# Nanobody variants against a bacterial ABM domain-containing protein

Target, a bacterial ABM domain-containing protein: MIGVFVTFRYRDNFDERAVRKIADTARSKFEGMPGLRSKAFTLNPVKREATNFYVWESEDAAKAFFTDEVLARVTDLYGVRPSVEFVQIASLVENARR

Starting nanobody, numbered sequentially rather than by an antibody scheme: EVQLVESGGGLVQPGGSLTLSCAASGFSISTYMMAWYRQAPGKKRELVAAIYINGYAGYMDSVKGRFTISRDNAKNSVYLQMNSLRAEDTAVYYCARFSPADIDDASWGQGTLVTVSS

Structure prediction before any mutation:
């Protein structure tokens, strides 16, 4: 399993309500997506950042999703190039929730 | 302007087949993961099939072995071959693209209606 951190550093352009709305709007597109185990949409209002964390079943699936061309498109839409960090997942614990 | 136009829907009997098409304009599909979704009346829109840039394809469990997603980058088009259709496949089918940017303002198109009825 491969983890991917995608961080948007908005600085003065940070709008917490807009970022939350994006997360709510986008969630349904990722539900059931083949190759993706999970995605967490996160924000940090203090740092004025949004970091999304993906868990991919394989490195091939992750790299097929995060291409340089797609990241350039994202940069044009957001006005900020996100940083992308791939990590190997040594262990993943999922607990049942109520 | 980004546009996705679905076509190929219709009325078909159970066990029948249809091919759906999605014509894209305003961007190249060659650099995006593409997908088909469907929405039946009174239900949530759900992902049916997806195809990655490298050609890896995945499907929801209820359509595996019956549906095939494909892409033709030269025609900037995505297809869904639907075989062995069942009543529960009745829905409006939509094409979509994926982006790691959570701001994806590509609107859902009109979709194409598939009705499976005896």
């Amino acid at each position: 399993m491969i983890g991917v951190f995608v961080t948007f550093r908005y600085r003065d352009n940070f709008d917490e309500r807009a970022v939350r709305k994006i997360a709510d709007t986008a969630r349904s597109k990722f539900e059931g997506m083949p190759g993706l185990r999970s995605k967490a949409f996160t924000l940090n209002p203090v740092k004025r950042e949004a970091t999304n964390f993906y868990v991919w079943e394989s490195e091939d699936a992750a790299k097929a999703f995060f291409t340089d061309e797609v990241l350039a498109r994202v940069t044009d839409l957001y006005g900020v190039r996100p940083s992308v960090e791939f990590v190997q997942i040594a262990s993943l614990v999922e607990n049942a929730r109520r | 302007e980004v546009q996705l136009v679905e076509s190929g829907g219709g009325l078909v009997q159970p066990g029948g087949s249809l091919t759906l098409s999605c014509a894209a304009s305003g961007f190249s599909i060659s650099t995006y993961m593409m997908a088909w979704y469907r929405q039946a009346p009174g239900k949530k829109r759900e992902l049916v099939a997806a195809i990655y840039i490298n050609g890896y394809a995945g499907y929801m469990d209820s359509v595996k072995g019956r549906f095939t997603i494909s892409r033709d980058n030269a025609k900037n088009s995505v297809y869904l071959q639907m075989n062995s259709l069942r009543a529960e496949d009745t829905a409006v089918y939509y094409c979509a693209r994926f982006s790691p940017a959570d701001i994806d303002d590509a609107s859902w198109g009109q979709g194409t209606l598939v009705t499976v009825s005896s």

All structures and binding outcomes here are computational predictions, and none has been measured.

## Round 1: Asp102Val

Asp102Val makes no appreciable difference to predicted complex formation. The mutation replaces a negative charge in the binder's CDR3 with a small, branched hydrophobic group. Neither version can be placed reliably on the target, so contacts cannot explain the result. The starting nanobody remains the template, the best design so far and the one on which the next mutation is made.

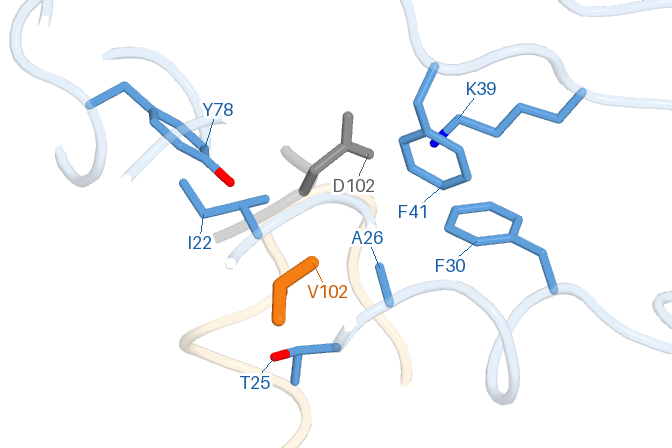
Asp102Val, with the old side chain in gray, the new one in orange, and target residues including Ile22, Thr25, Ala26 and Phe30 in blue. Dashes in these pictures mark polar contacts in a single prediction; a bond that most other predictions lack is treated as absent in the text.

## Round 2: Met33Trp

The main point about Met33Trp is that it leaves the modelled interaction about where it was. A rigid indole replaces a flexible thioether in the binder's CDR1, but the added aromatic surface does not settle the nanobody into a dependable orientation. The template keeps its methionine.

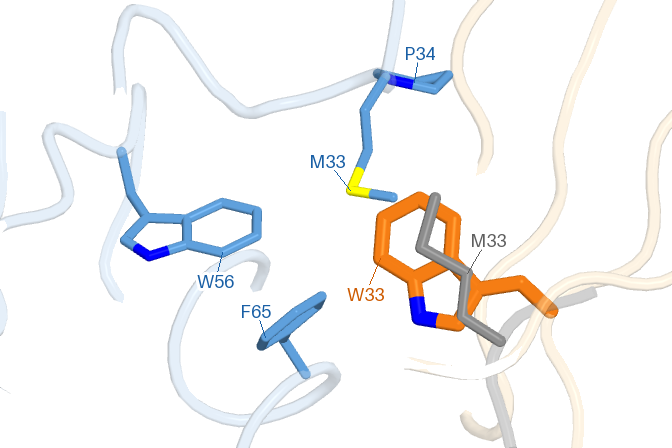
Binder mutation Met33Trp, shown with the target's Met33, Pro34, Trp56 and Phe65.

## Round 3: Tyr52Gly

The Tyr52Gly variant is predicted to engage the target less strongly than the template does. Glycine removes the whole side chain from this CDR2 position and gives the backbone more freedom. Either effect could be costly, but the binding geometry is too uncertain to tell. The mutation is dropped.

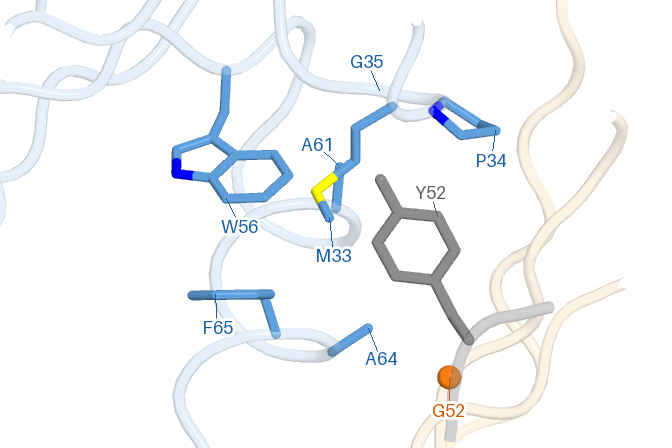
Tyr52Gly, shown with target residues including Pro34, Trp56, Ala64 and Phe65.

## Round 4: Tyr52Arg

Tyr52Arg is a probable impairment to computed binding. The same CDR2 position now carries a long, positively charged side chain in place of an aromatic ring. With no trustworthy placement before or after, the loss cannot be traced to a particular contact, and the template is unchanged.

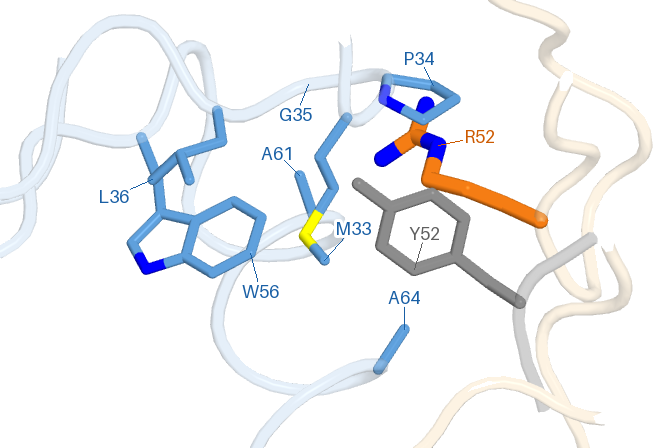
Tyr52Arg, shown with target residues including Pro34, Gly35, Leu36 and Trp56.

## Round 5: Ser99Asp

The predicted consequence of Ser99Asp for complex formation is a gain. The nanobody now adopts a well-defined position, in which Asp99 of CDR3 forms a salt bridge with target Arg73. Serine can make hydrogen bonds but has no charge to complement an arginine, so the new ion pair plausibly helps anchor the loop. This variant becomes the template.

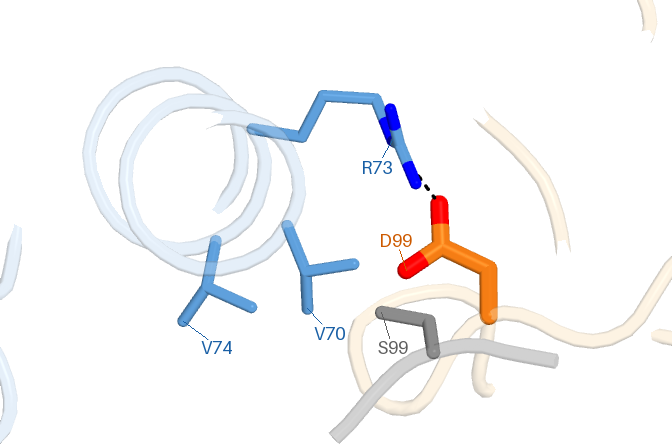
Ser99Asp, shown with target Val70, Arg73 and Val74.

## Round 6: Tyr59Phe

Tyr59Phe leaves the predicted interaction essentially as it is. Tyr59, in the binder's CDR2, only grazes target Pro34, and phenylalanine does the same. The hydroxyl that distinguishes the two rings therefore appears to contribute little, and the template retains tyrosine.

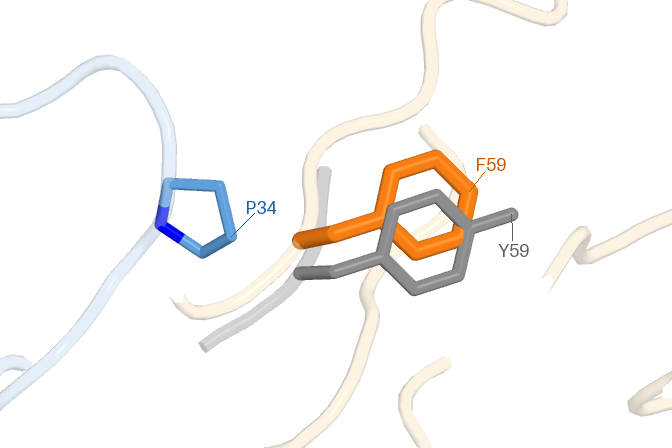
Tyr59Phe, shown with target Pro34.

## Round 7: Tyr59Met

The Tyr59Met variant is expected to bind about as strongly as the template. Methionine has the same marginal contact with target Pro34 as the ring it replaces. Elsewhere, binder Asn54, Tyr56 and Asp99 settle against target Ala64, Ala61 and Arg73, respectively, while binder Tyr52 parts from target Trp56. These shifts bring no net benefit, and the mutation is not kept.

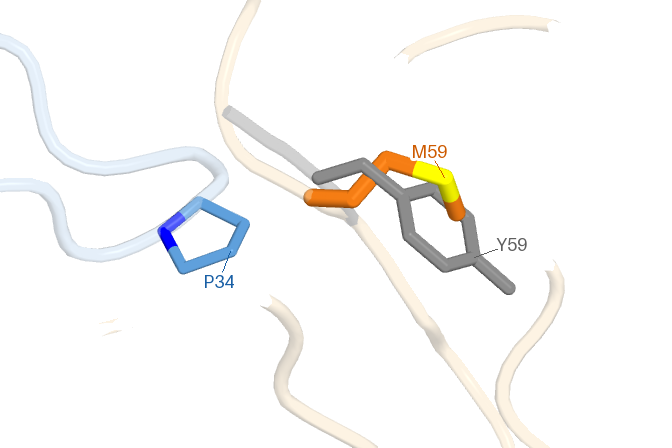
Tyr59Met, shown with target Pro34.

## Round 8: Ala101Phe

Ala101Phe is probably neutral for modelled binding. In the template, Ala101 of CDR3 lies against target Val74 and Tyr78, with a hydrogen bond from its backbone to the latter. Phenylalanine keeps target Val74 and reaches Phe8 and Val70, but gives up the Tyr78 interactions. A hydrogen bond from binder Thr31 to target Arg73 also disappears. The new hydrophobic contact seems only to offset these losses, and alanine stays.

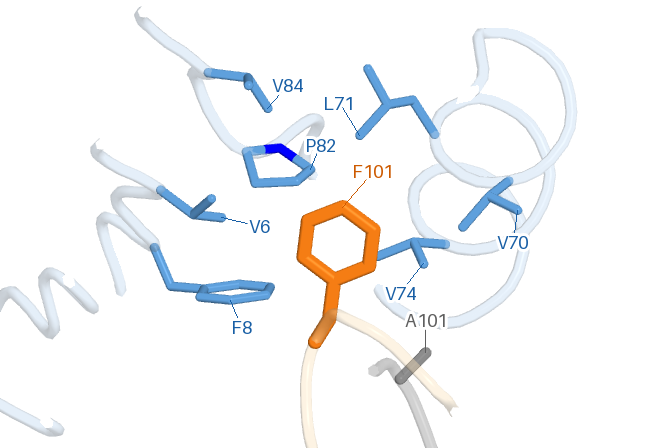
Ala101Phe, shown with target residues including Phe8, Val70 and Val74.

## Round 9: Tyr59Ile

Tyr59Ile has no clear consequence for computed complex formation. The branched aliphatic side chain, like tyrosine, merely brushes target Pro34. Around target Arg73, binder Asp99 gains close packing while binder Thr31 loses its hydrogen bond. The template is unchanged.

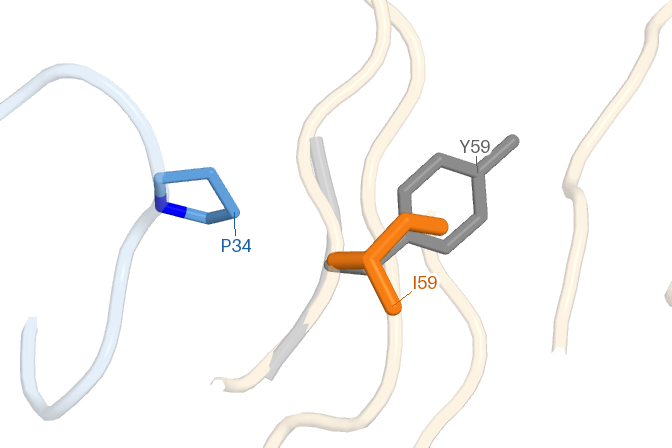
Tyr59Ile, shown with target Pro34.

## Round 10: Ile103Phe

The finding for Ile103Phe is that predicted affinity stays about level. Ile103 in CDR3 rests against target Ile22 and Tyr78, whereas phenylalanine meets target Ile22 and Ala26. The hydrogen bond between binder Thr31 and target Arg73 is again lost. This nonpolar patch appears to accept either side chain without rewarding the larger one, and isoleucine is retained.

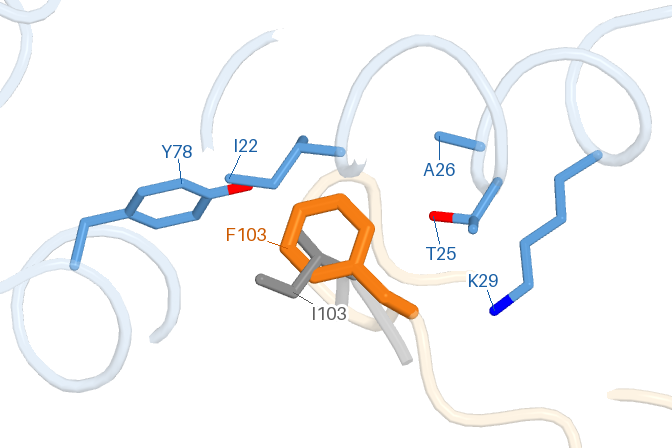
Ile103Phe, shown with target Ile22, Thr25, Ala26, Lys29 and Tyr78.

## Round 11: Phe98Trp

The Phe98Trp variant is predicted to engage the target far more strongly than the template does. Phe98 in CDR3 sits among target Lys29, Phe30, Met33 and Phe65. Tryptophan preserves all of this packing and adds a hydrogen bond to the backbone of target Lys29. Its indole offers a broader face and an NH donor that phenylalanine lacks, which probably suits a hydrophobic site with a backbone carbonyl within reach.

Binder Asn54, Tyr56 and Asp99 also gain packing with target Ala64, Ala61 and Arg73, and binder Thr31 loses a hydrogen bond to that arginine. The same shifts occur in earlier neutral rounds, so the indole itself is the likelier source of the gain. Phe98Trp/Ser99Asp becomes the template.

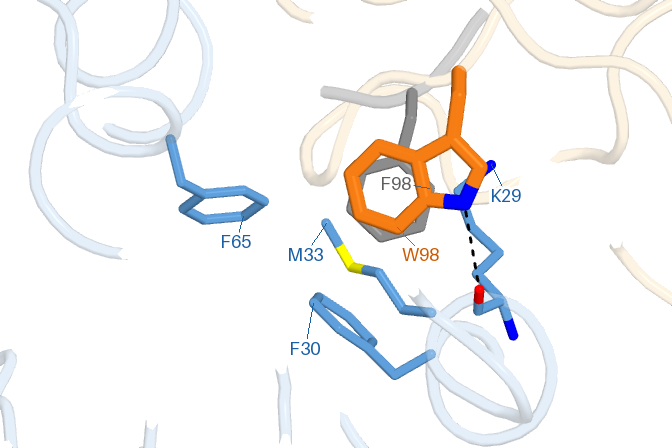
Phe98Trp, shown with target Lys29, Phe30, Met33 and Phe65.

## Round 12: Tyr59Leu

For predicted binding, Tyr59Leu is a probable wash. Leucine gives up tyrosine's faint touch on target Pro34 and finds no lasting partner. Framework Leu47 of the binder gains contact with target Gly32, and the backbone of binder Asp99 forms a hydrogen bond to target Lys29, without evident benefit. The mutation is set aside.

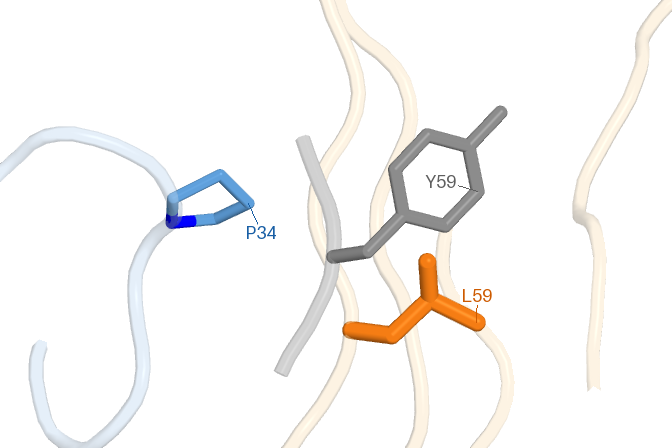
Tyr59Leu, shown with target Pro34.

## Round 13: Asn54Phe

The computed effect of Asn54Phe on complex formation is a loss. Asn54 in CDR2 lies against target Ala64, whereas phenylalanine makes no persistent contact with the target. The bulky ring may fail to fit where the compact amide does, leaving hydrophobic surface without a partner. The template keeps Asn54.

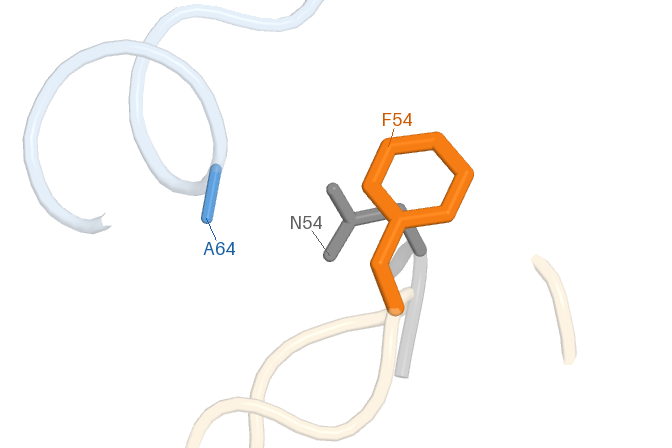
Asn54Phe, shown with target Ala64.

## Round 14: Tyr32Leu

The main point about Tyr32Leu is that it weakens the modelled interaction. Tyr32 in CDR1 lies against target Arg73, while leucine contacts target Glu69 instead. Neighbouring binder Thr31 loses both its packing with Glu69 and its backbone hydrogen bond to Arg73. Farther away, binder Leu47 shifts from target Pro34 to Gly32, and binder Tyr52 picks up target Pro34 and Ala61. A flat aromatic ring is a good partner for arginine and may also hold this part of CDR1 in place. Tyr32 is retained.

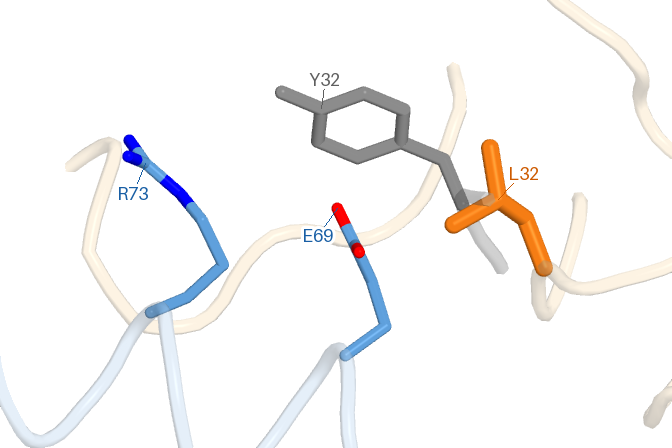
Tyr32Leu, shown with target Glu69 and Arg73.

## Round 15: Gly58Asn

The Gly58Asn variant is expected to bind more strongly than the template. Gly58 in CDR2 scarcely reaches target Pro34, but asparagine rests against that proline and hydrogen-bonds to its backbone. Binder Tyr56 also gains a hydrogen bond to target Ser58. In exchange, target Pro34 loses its contact with binder Ala50 and its backbone hydrogen bond with binder Tyr52. The short amide thus appears to take over a polar role from Tyr52 while filling space that glycine leaves empty. Gly58Asn joins the template.

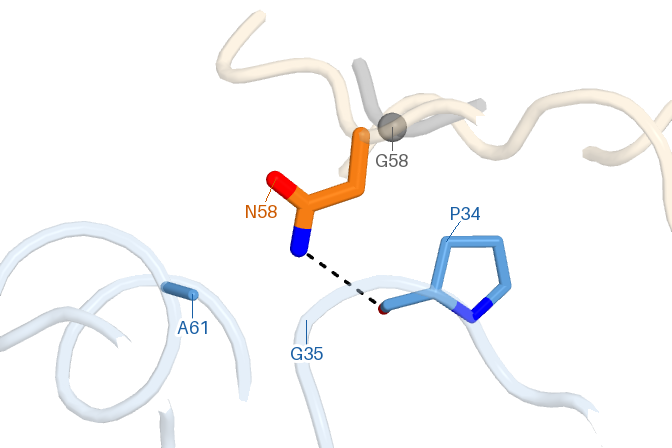
Gly58Asn, shown with target Pro34, Gly35 and Ala61.

## Round 16: Tyr52Ala

Tyr52Ala is a probable improvement in computed binding. Tyr52 contacts target Ala64 and Phe65, and alanine keeps only Ala64. However, binder Ile53 now reaches target Glu69, and binder Asn58 meets target Gly35, suggesting that removing the ring lets CDR2 seat more closely.

Unlike glycine in round 3, alanine retains a methyl group and restrains the backbone, and unlike arginine in round 4, it is small and neutral. Those variants also arise from a different template, so the benefit here may depend on Asn58 or the other intervening mutations. Tyr52Ala is carried forward.

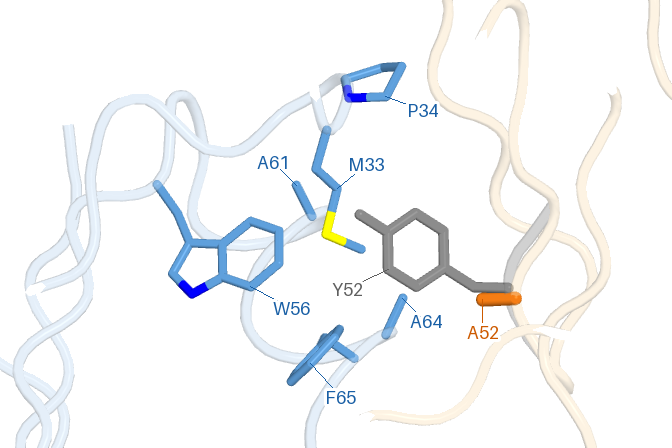
Tyr52Ala, shown with target residues including Pro34, Ala61, Ala64 and Phe65.

## Round 17: Tyr59Phe

On the current template, Tyr59Phe again makes no real difference to predicted complex formation. Both rings only skim target Pro34, so the nearby CDR2 mutations have apparently not drawn binder position 59 into the interface. Tyrosine stays.

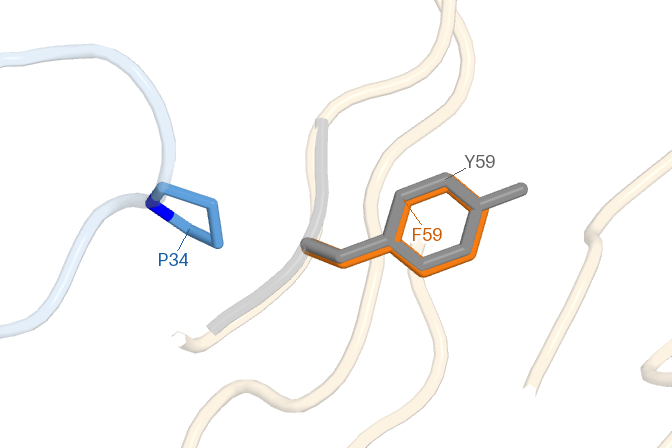
Tyr59Phe, shown with target Pro34.

## Round 18: Tyr56Gly

The finding for Tyr56Gly is that it greatly weakens the predicted interaction. Tyr56 in CDR2 hydrogen-bonds to target Ser58 and spreads across target Asp60, Ala61 and Ala64. Glycine maintains none of these contacts, and binder Ile53 also loses target Glu69. The ring probably matters because it covers the small helix side chains while presenting a polar tip, although added loop flexibility may contribute to the loss. The template keeps Tyr56.

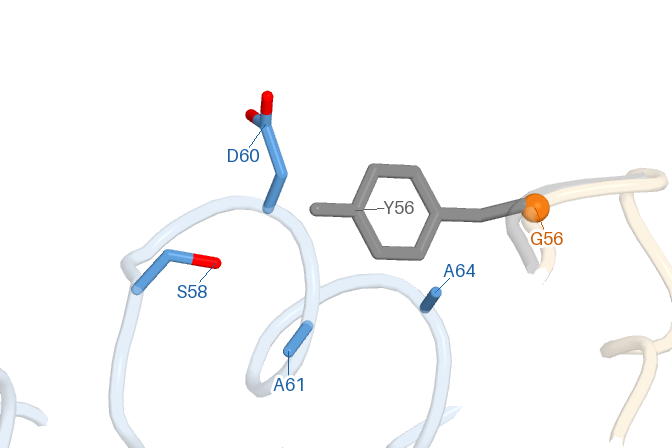
Tyr56Gly, shown with target Ser58, Asp60, Ala61 and Ala64.

## Tyr52Ala/Gly58Asn/Phe98Trp/Ser99Asp

The best design overall is Tyr52Ala/Gly58Asn/Phe98Trp/Ser99Asp. It has a confidently modelled interface and is predicted to bind far better than the starting nanobody.

Final sequence: EVQLVESGGGLVQPGGSLTLSCAASGFSISTYMMAWYRQAPGKKRELVAAIAINGYANYMDSVKGRFTISRDNAKNSVYLQMNSLRAEDTAVYYCARWDPADIDDASWGQGTLVTVSS

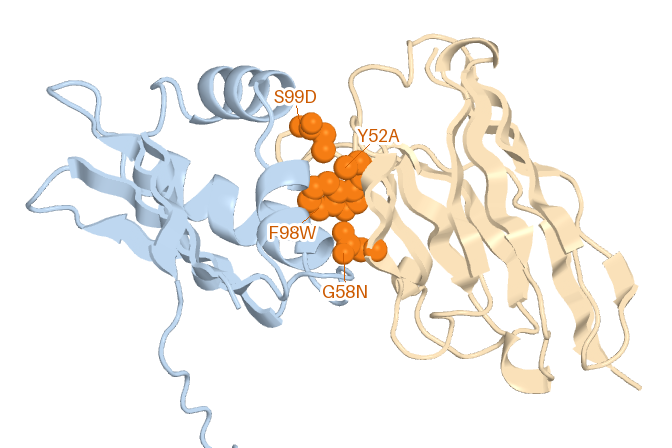
The whole final complex, with the target in pale blue, the binder in pale orange and the side chains that differ from the start as orange spheres.

## What the predictions favor for this target

In CDR3, the predictions favor tryptophan at position 98, where it fills the site formed by target Lys29, Phe30, Met33 and Phe65 and hydrogen-bonds to the target backbone. Target Arg73 is best served by an acidic side chain at binder position 99 and an aromatic one at 32, supported by the backbone of binder Thr31. Binder Pro100, Ala101 and Ile103 cover nonpolar helix surface that includes target Ala26, Val70, Val74 and Leu77.

In CDR2, the favored arrangement keeps tyrosine at 56 and asparagine at 54, and combines alanine at 52 with asparagine at 58. In the final model, binder Asn58 lies against target Pro34 and Gly35, although its earlier hydrogen bond is no longer evident.

The predictions argue most strongly against stripping the side chain from binder Tyr56. They also disfavor leucine at 32, phenylalanine at 54 and, at least in the starting nanobody, glycine or arginine at 52. Phenylalanine at 101 or 103 and hydrophobic replacements at the peripheral position 59 bring no expected gain. Added hydrophobic bulk alone is not rewarded in this series, and the predicted gains come from side chains that meet a specific polar partner or appear to let their neighbours approach the target.